# A nanobody against a sulfur carrier protein

How does a binder cover a surface that mixes oily side chains, acidic groups and exposed backbone? Burying the oily parts releases water, but each polar group buried with them needs a new partner. That is the problem posed by the molybdopterin synthase sulfur carrier subunit from candidate division NC10.

Target sequence: MGSLVRVRLFAPFDRLCGRRDVVAEFSGTPRLADVLLRLVEQHPALGGYILKRTGHGPVDFENYFLACVGETIVLPEDMIPDGTEVKLFVPHAGG

Starting nanobody: QVQLQESGGGLVAAGGSLRLSCAASGNTSGIVLMGWYRQAPGKERELVASIITEHIIKYADSVKGRFTISRDNAKNTVYLAMASLKPEDTAVYYCAAGTLSTLLRGRRLFTAMDYWGQGTQVTVSS

Co-folded model of the target and the binder:
């Protein structure tokens, strides 16, 4: 029928959503960008942390968080297959 | 541009414990991965443990359950608590750090390190 993607949320995203994961359904195979936009639509509190404020330009994502599948870093243009778990976290270096 | 300084090495009897520390200084803003490698005489350097966050950690199979890596971001310091030490843990232990740009280039959480410490000797006597 469609694709299911689970997003595991680590700090601060889990606190912002009040849960440790979110499941999203797509009619086809989404890109990570599509997953992130759906996540913000479902949980608007994430908008200020995931999306850059760019005015009238195309959607742009903040660069201080990372997304991964297993040990592989995934980027907004990457396809996310059905049944994939994406981990979303902020890598902190030295404070 | 980044300096890594290890401490805490030494001689310990088998079954004993040690705690290694590594402080990062300099331009640390781009460092997201820190970890420990070791090299025994005649062997290649191998990963011991690496950490990005308290929830994103990798251990070598040989040290799982005995070693614990942790990180204090306020102090730019990574620690390796080593317990139940065995003679085969004898090696020079190196602190290492990886940058965000290197992780993104490799598309892997635990790939290459950009900076290395000078190493600290750990010797476990039988």
């Amino acid at each position: 029928m469609g694709s299911l993607v689970r997003v595991r949320l680590f700090a601060p995203f889990d606190r912002l959503c009040g849960r440790r994961d979110v499941v999203a359904e797509f009619s086809g195979t989404p890109r990570l960008a599509d997953v992130l936009l759906r996540l913000v639509e479902q949980h608007p509190a994430l908008g200020g942390y995931i999306l850059k404020r760019t005015g009238h330009g195309p959607v742009d994502f903040e660069n201080y968080f990372l997304a991964c599948v297993g040990e592989t870093i995934v980027l907004p243009e990457d396809m996310i297959p059905d049944g994939t778990e994406v981990k979303l976290f902020v890598p902190h270096a030295g404070g | 541009q980044v300096q890594l300084q290890e401490s805490g090495g030494g001689l310990v009897a088998a079954g004993g414990s040690l705690r290694l520390s590594c402080a990062a200084s300099g331009n640390t803003s781009g460092i997201v991965l820190m970890g420990w490698y070791r090299q025994a005489p005649g062997k290649e350097r191998e990963l011991v443990a690496s950490i990005i966050t308290e929830h994103i950690i990798k251990y070598a199979d040989s040290v799982k359950g005995r070693f614990t890596i942790s990180r204090d971001n306020a102090k730019n310091t990574v620690y390796l608590a080593m317990a139940s030490l065995k003679p085969e843990d004898t090696a020079v232990y190196y602190c290492a750090a990886g940058t965000l740009s290197t992780l993104l280039r490799g598309r892997r959480l635990f790939t290459a390190m950009d900076y290395w410490g000078q190493g600290t000797q750990v010797t476990v006597s039988s």

None of these binders has been made or tested, and all structures and binding effects are predictions. Numbering runs sequentially along each chain, without an antibody scheme.

At the start, the binder's CDR1 loop meets target P91, CDR2 reaches target F10, E71, F89 and P91, and CDR3 lies along the target from L66 to D78. Mutations are always in the binder, and each variant is built from and compared with the reference, the best design so far.

## CDR2, CDR3 and the acidic loop

Problem: Is predicted binding lower or higher after I52->D + K58->R + F110->D?

Solution: Far lower. In the reference, binder I52 rests on target P91, while binder K58 and F110 meet target E71, the lysine through a salt bridge. The variant cannot be placed reliably. New carboxylates beside a proline ring and a glutamate are plausibly unwelcome, but no single mutation can be blamed.

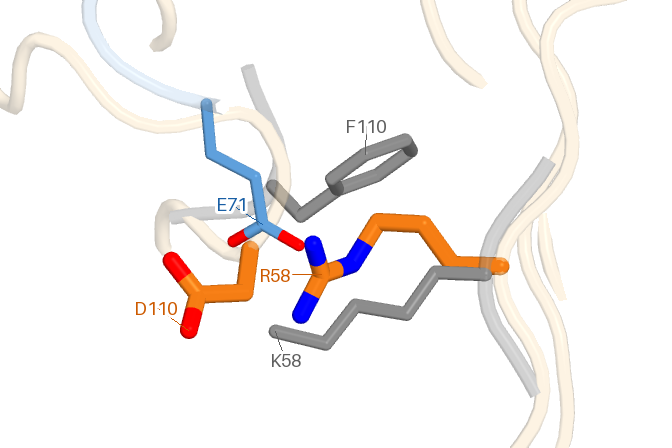
K58->R + F110->D are overlaid on the reference pose by target E71, with old side chains gray, new ones orange and target residues blue. Each close-up shows one of several predicted models, with close polar atoms joined by dashes; the text counts only contacts that most of the models share.

Problem: Pick the word for the predicted binding of I52->T + L100->N + R107->E: stronger or weaker?

Solution: Much weaker, again with no dependable pose. Binder I52 and L100 normally cover target P91 and L66, and both become polar. Binder R107 normally pairs with target D78, so reversing its charge may add repulsion.

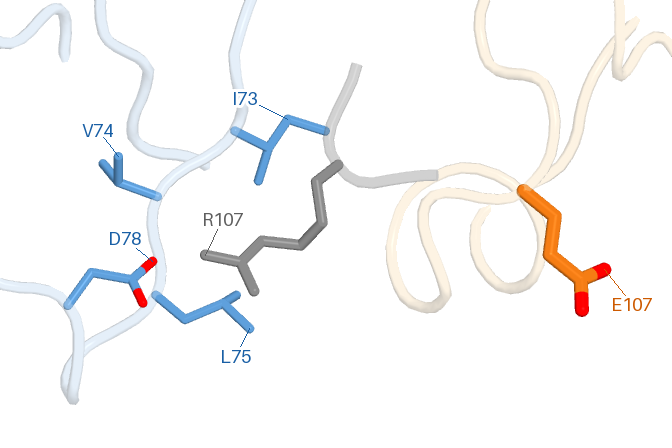
R107->E is overlaid on the reference pose near target I73, V74, L75 and D78.

Problem: True or false: R107->G strengthens predicted binding.

Solution: False; it gets far weaker, and the binder's placement becomes uncertain. The arginine hydrogen-bonds to the backbone of target I73, lies against target L75 and pairs with target D78. Glycine removes the side chain and probably loosens the loop as well.

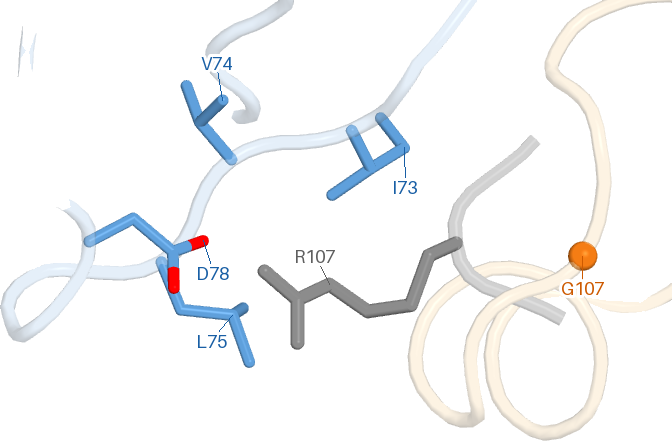
R107->G appears with target I73, V74, L75 and D78.

Problem: Is computed binding lower or higher after L104->K?

Solution: Higher, and this variant becomes the reference. Leucine only grazes target L66, I73 and L75. Lysine packs against target L66 and L75 and hydrogen-bonds to the backbone of target N63. Its long hydrocarbon stem and polar tip seem to suit this mixed patch, and the gain comes even though binder R108 loses its hold on target E71 and T72.

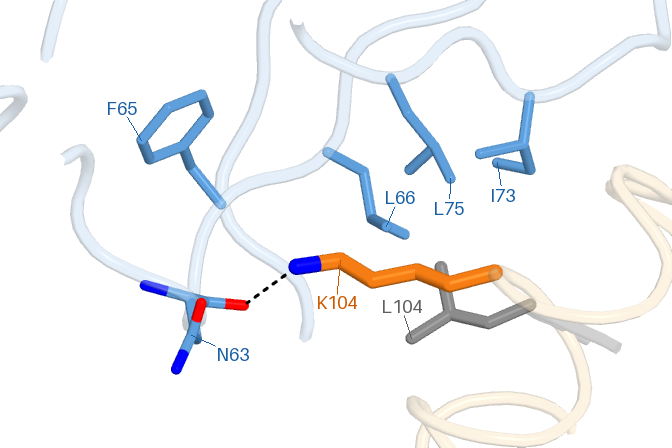
L104->K appears with target N63, F65, L66, I73 and L75.

## Around the central strands

Problem: Stronger or weaker: which describes the modelled binding of I31->Y + K58->N + L109->H?

Solution: Much weaker. Binder L109 nestles against target C68, E71 and I73 and shares a backbone hydrogen bond with that glutamate; histidine keeps only the packing on E71. Binder R108 takes over R107's contacts with target I73 and L75, suggesting that the loop slips. Binder N58 also trades a salt bridge to target E71 for a hydrogen bond, and position 31 loses its bond to target H92.

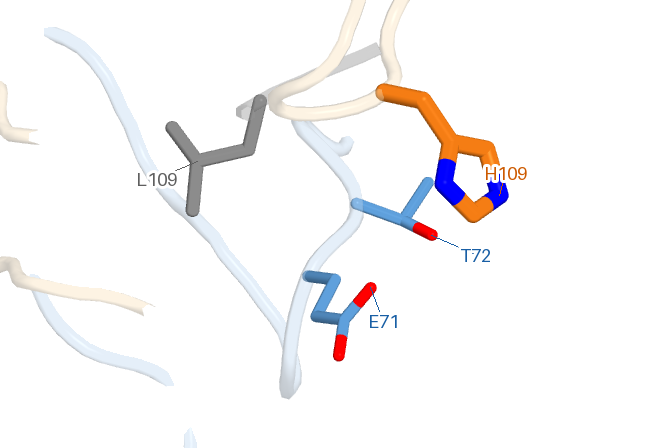
L109->H appears by target E71 and T72, with the old binder overlaid on the new pose.

Problem: True or false: K58->R + L100->F + R108->W strengthens predicted binding.

Solution: False; it weakens greatly. Binder F100 spreads beyond target L66 to N63, Y64, F65 and P91, and binder W108 engages target E71. However, position 58 loses its salt bridge, and binder I52 and I56 leave target P91 and F10, respectively. Extra bulk in CDR3 may unseat CDR2.

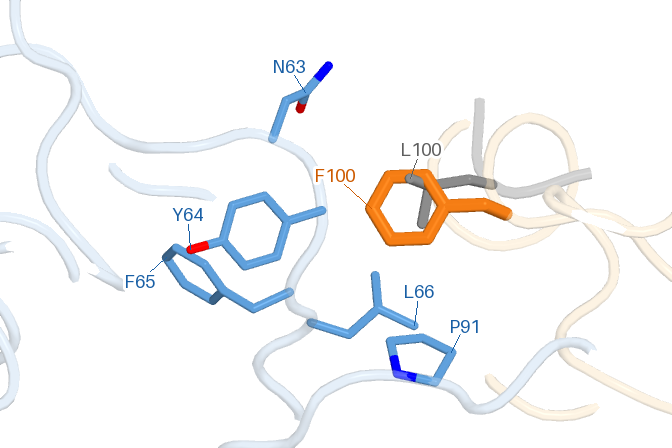
L100->F appears with target N63, Y64, F65, L66 and P91.

Problem: Is expected binding lower or higher after V32->A + K104->L + L109->P?

Solution: Far lower, with no trustworthy pose. The mutations shorten a side chain resting on target P91, undo the helpful lysine and replace the leucine against target C68 and I73. Proline also lacks an amide hydrogen, which could disrupt backbone pairing with target E71.

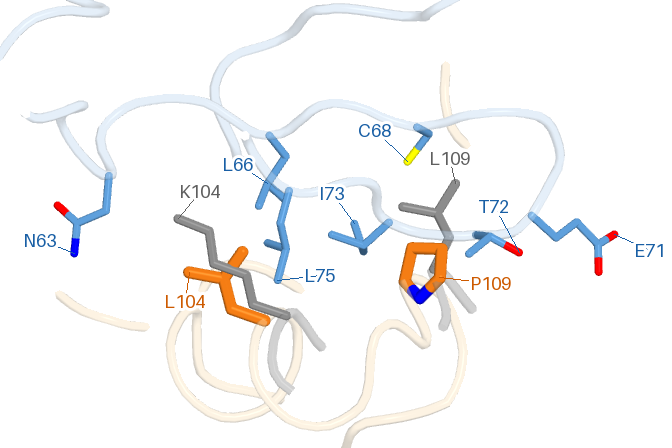
L109->P + K104->L appear with target N63, L66, C68, E71, T72, I73 and L75.

Problem: Pick the word for the computed binding of G30->N + L33->A + I56->F: stronger or weaker?

Solution: Stronger, and all three mutations enter the reference. Binder F56 keeps isoleucine's contacts with target F10 and F89 and adds target K87. Binder L100 and L109 gain target Y64 and F89, respectively. A ring among aromatic neighbours is an appealing explanation, although positions 30 and 33, which make no lasting contact, could help indirectly.

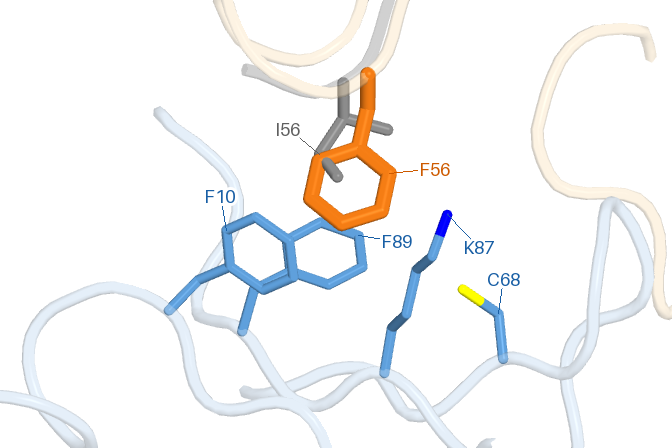
I56->F appears with target F10, C68, K87 and F89.

## The rim of the interface

Problem: True or false: I31->G strengthens predicted binding.

Solution: False; it is essentially unchanged, and the reference stands. Isoleucine only brushes target H92 and A93 here, so glycine, which makes no stable contact, apparently gives up little.

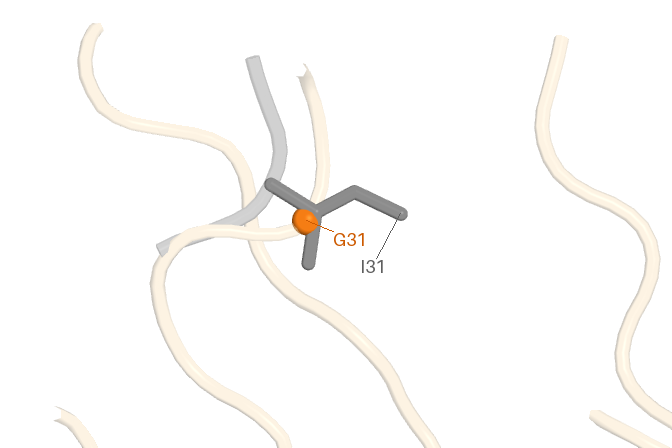
I31->G is shown with no target residue near enough to draw.

Problem: Is modelled binding lower or higher after H55->D + G106->L + R108->K?

Solution: Higher, and all three are carried forward. Binder D55 rests on target F10 as histidine does, position 106 remains without a stable contact, and binder K108 only skims target E71 and I73. Binder R107 gains packing against target I73, but the contacts do not reveal which mutation helps.

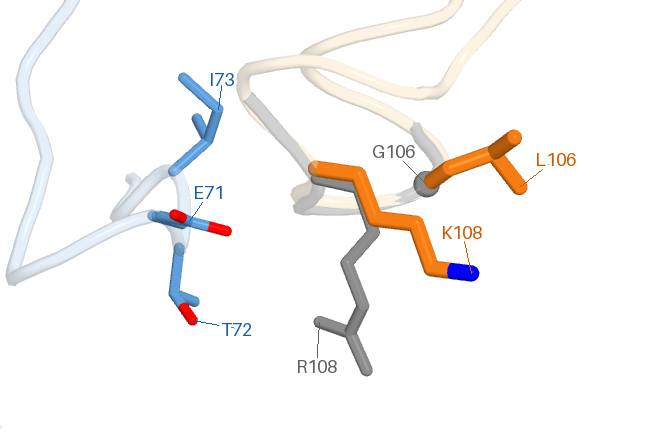
R108->K + G106->L appear with target E71, T72 and I73.

## The aromatic patch and the CDR3 face

Problem: Stronger or weaker: which describes the predicted binding of T28->L + F56->M + L109->F?

Solution: Much weaker. Binder M56 loses target K87, and position 28 loses its faint touch on target G94 and G95. Binder F109 keeps all of leucine's partners, yet binder I52 and R107 stop packing against target P91 and I73, respectively. Losing one ring or accommodating the other may disturb the fit.

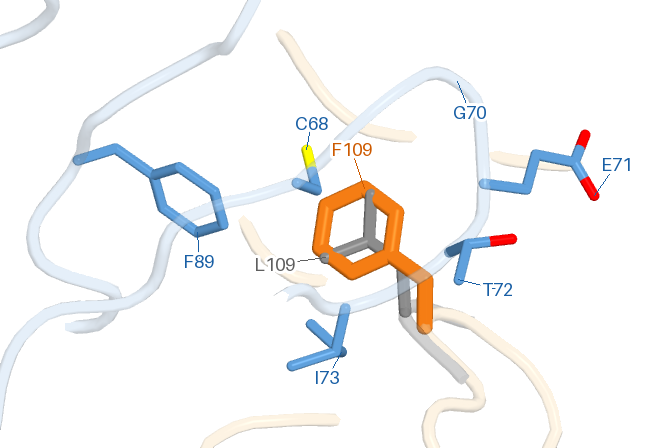
L109->F appears with target C68, G70, E71, T72, I73 and F89.

Problem: True or false: F56->M + K104->L + K108->R strengthens computed binding.

Solution: False; it gets weaker. Binder M56 holds target F89 but loses F10 and K87. Binder L104 cannot hydrogen-bond to target N63 and hardly reaches target L66 and L75. Position 108 stays peripheral, making the other two mutations likelier causes.

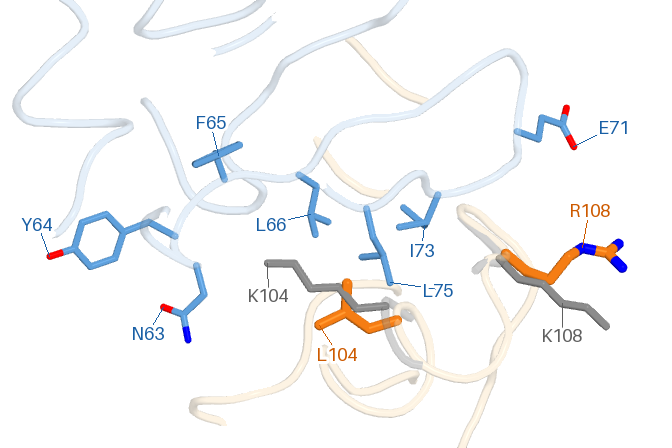
K104->L + K108->R appear with target N63, Y64, F65, L66, E71, I73 and L75.

Problem: Is predicted binding lower or higher after F56->Y + L103->Y + R107->A?

Solution: Far lower. Binder A107 keeps the backbone bond to target I73 but loses packing on target I73 and L75 and salt bridges to target E77 and D78. Binder Y56 exchanges target F10 for C68 and G70, while position 103 remains marginal. Together with R107->G, this suggests that the arginine side chain itself matters.

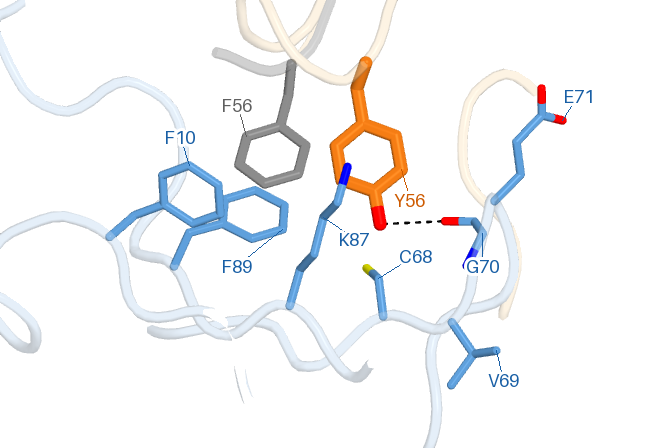
F56->Y appears with target F10, C68, V69, G70, E71, K87 and F89.

Problem: Pick the word for the expected binding of S29->W + F56->I + K104->P: stronger or weaker?

Solution: Much weaker. Binder P104 retains target L66 but loses N63 and L75, and its ring may constrain the loop. Binder I56 gives up target K87, while position 29 touches the target only lightly before and after.

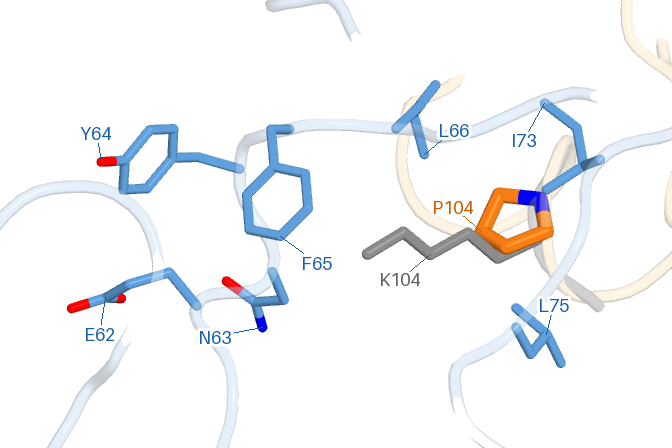
K104->P appears with target E62, N63, Y64, F65, L66, I73 and L75.

Problem: True or false: A33->V + F56->I + K104->L strengthens modelled binding.

Solution: False; it falls sharply. Binder I56 keeps only target F89, binder L104 loses the bond to target N63, and position 33 still has no steady partner. A new hydrogen bond from the binder's framework N73 to target H92 evidently does not compensate.

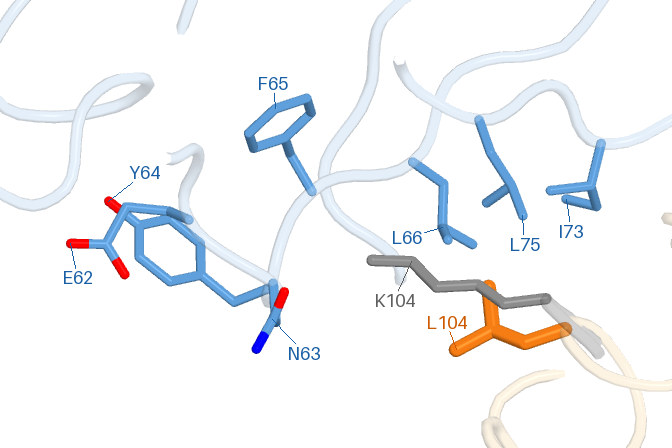
K104->L appears with target E62, N63, Y64, F65, L66, I73 and L75.

## CDR1 and CDR2

Problem: Is predicted binding lower or higher after K58->N?

Solution: Neither; it is essentially the same, and lysine stays. The salt bridge to target E71 disappears, while binder T53 gains contact with target P91. Perhaps the charge pair barely repays the cost of shedding water, or the new packing offsets its loss.

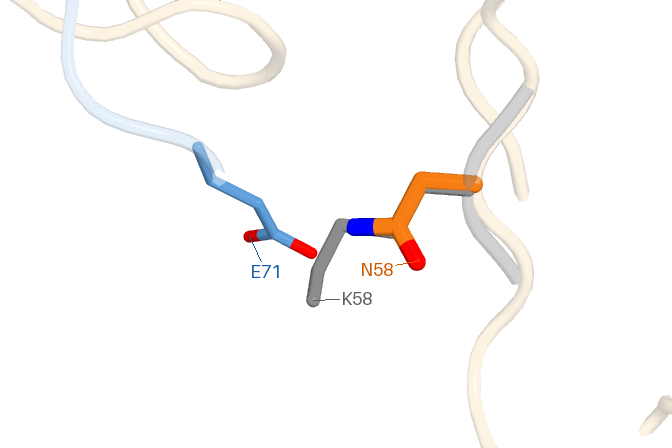
K58->N appears with target E71.

Problem: Stronger or weaker: which describes the computed binding of T28->S?

Solution: Neither; it is about equal, so the reference is kept. Threonine just brushes target G94 and G95, and serine has no persistent contact. The missing methyl group seems to matter little.

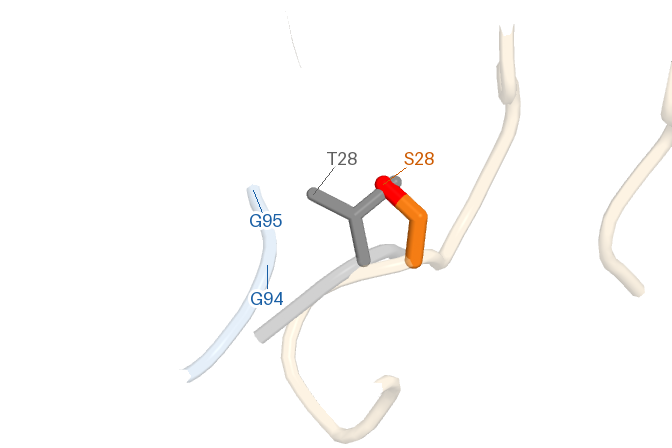
T28->S appears with target G94 and G95.

Problem: True or false: I31->T strengthens predicted binding.

Solution: False; it is essentially unchanged, and isoleucine stays. In this reference, binder I31 shares a backbone hydrogen bond with target G94, whereas threonine merely grazes target H92. Binder L100 also leaves target Y64, so neither lost contact looks essential.

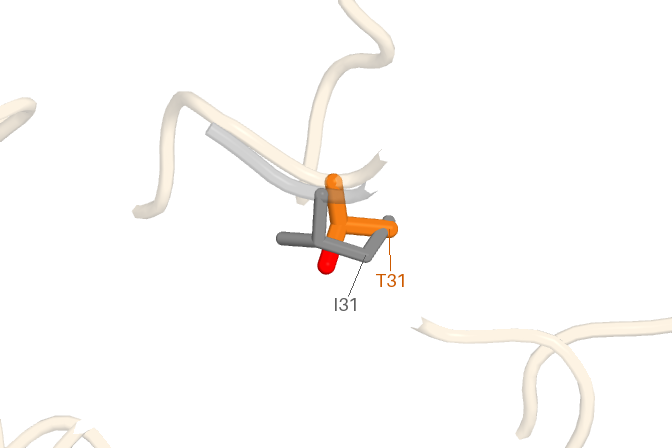
I31->T is shown with no target residue within drawing distance.

Problem: Is expected binding lower or higher after F56->Y?

Solution: Lower. Tyrosine keeps target F89 but loses F10 and K87. Binder D55, L100 and L109 also lose target F10, Y64 and C68, respectively, although binder L103 gains target I73. The added hydroxyl needs room and a polar partner, which may shift the ring.

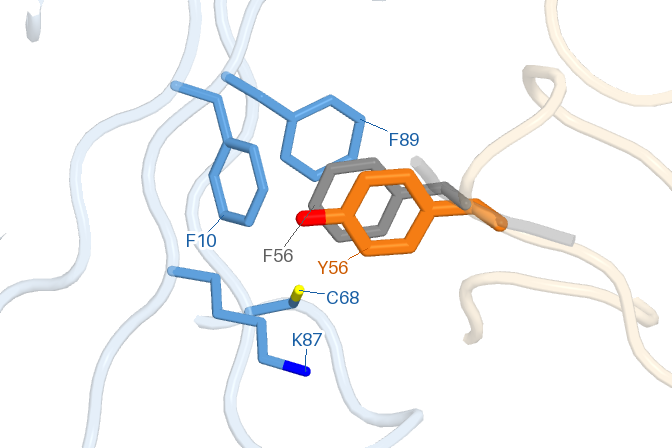
F56->Y appears with target F10, C68, K87 and F89.

## The whole interface

The best design carries G30->N + L33->A + H55->D + I56->F + L104->K + G106->L + R108->K. It is predicted to bind far better than the start, with a confidently modelled interface.

Final sequence: QVQLQESGGGLVAAGGSLRLSCAASGNTSNIVAMGWYRQAPGKERELVASIITEDFIKYADSVKGRFTISRDNAKNTVYLAMASLKPEDTAVYYCAAGTLSTLKRLRKLFTAMDYWGQGTQVTVSS

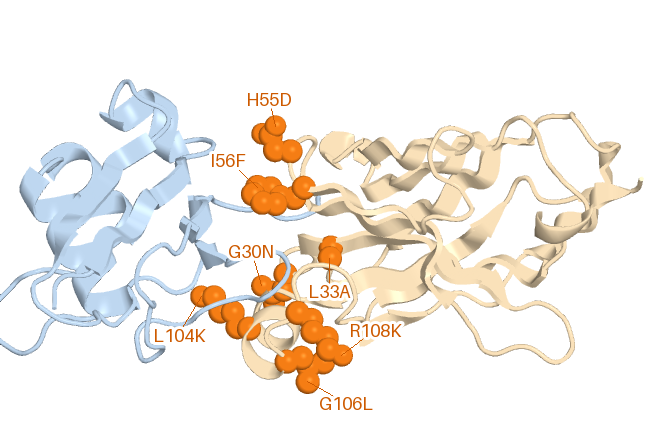
The final complex has the target in pale blue, the binder in pale orange and side chains that differ from the start as orange spheres.

What, then, does this target want? In CDR3, the predictions favor long, positively charged side chains that pack with their stems and bond with their tips. Binder K104 reaches target N63, L66 and L75, and binder R107 spans target I73, L75, E77 and D78. In CDR2, they favor phenylalanine at 56, against target F10, K87 and F89. Single mutations support each of these choices.

On evidence from combined mutations only, they also favor keeping binder L109 against target C68, E71, I73 and F89, binder L100 on target L66, and the nonpolar binder V32 and I52 on target P91. Binder positions 28, 31 and 58 tolerate the substitutions tried there alone.

The predictions argue against removing the long side chains at 104 and 107 or adding a hydroxyl to the ring at 56. More tentatively, they discourage acids facing the target's acidic loop, proline at 104 or 109, and polar or bulkier replacements for the leucines at 100 and 109.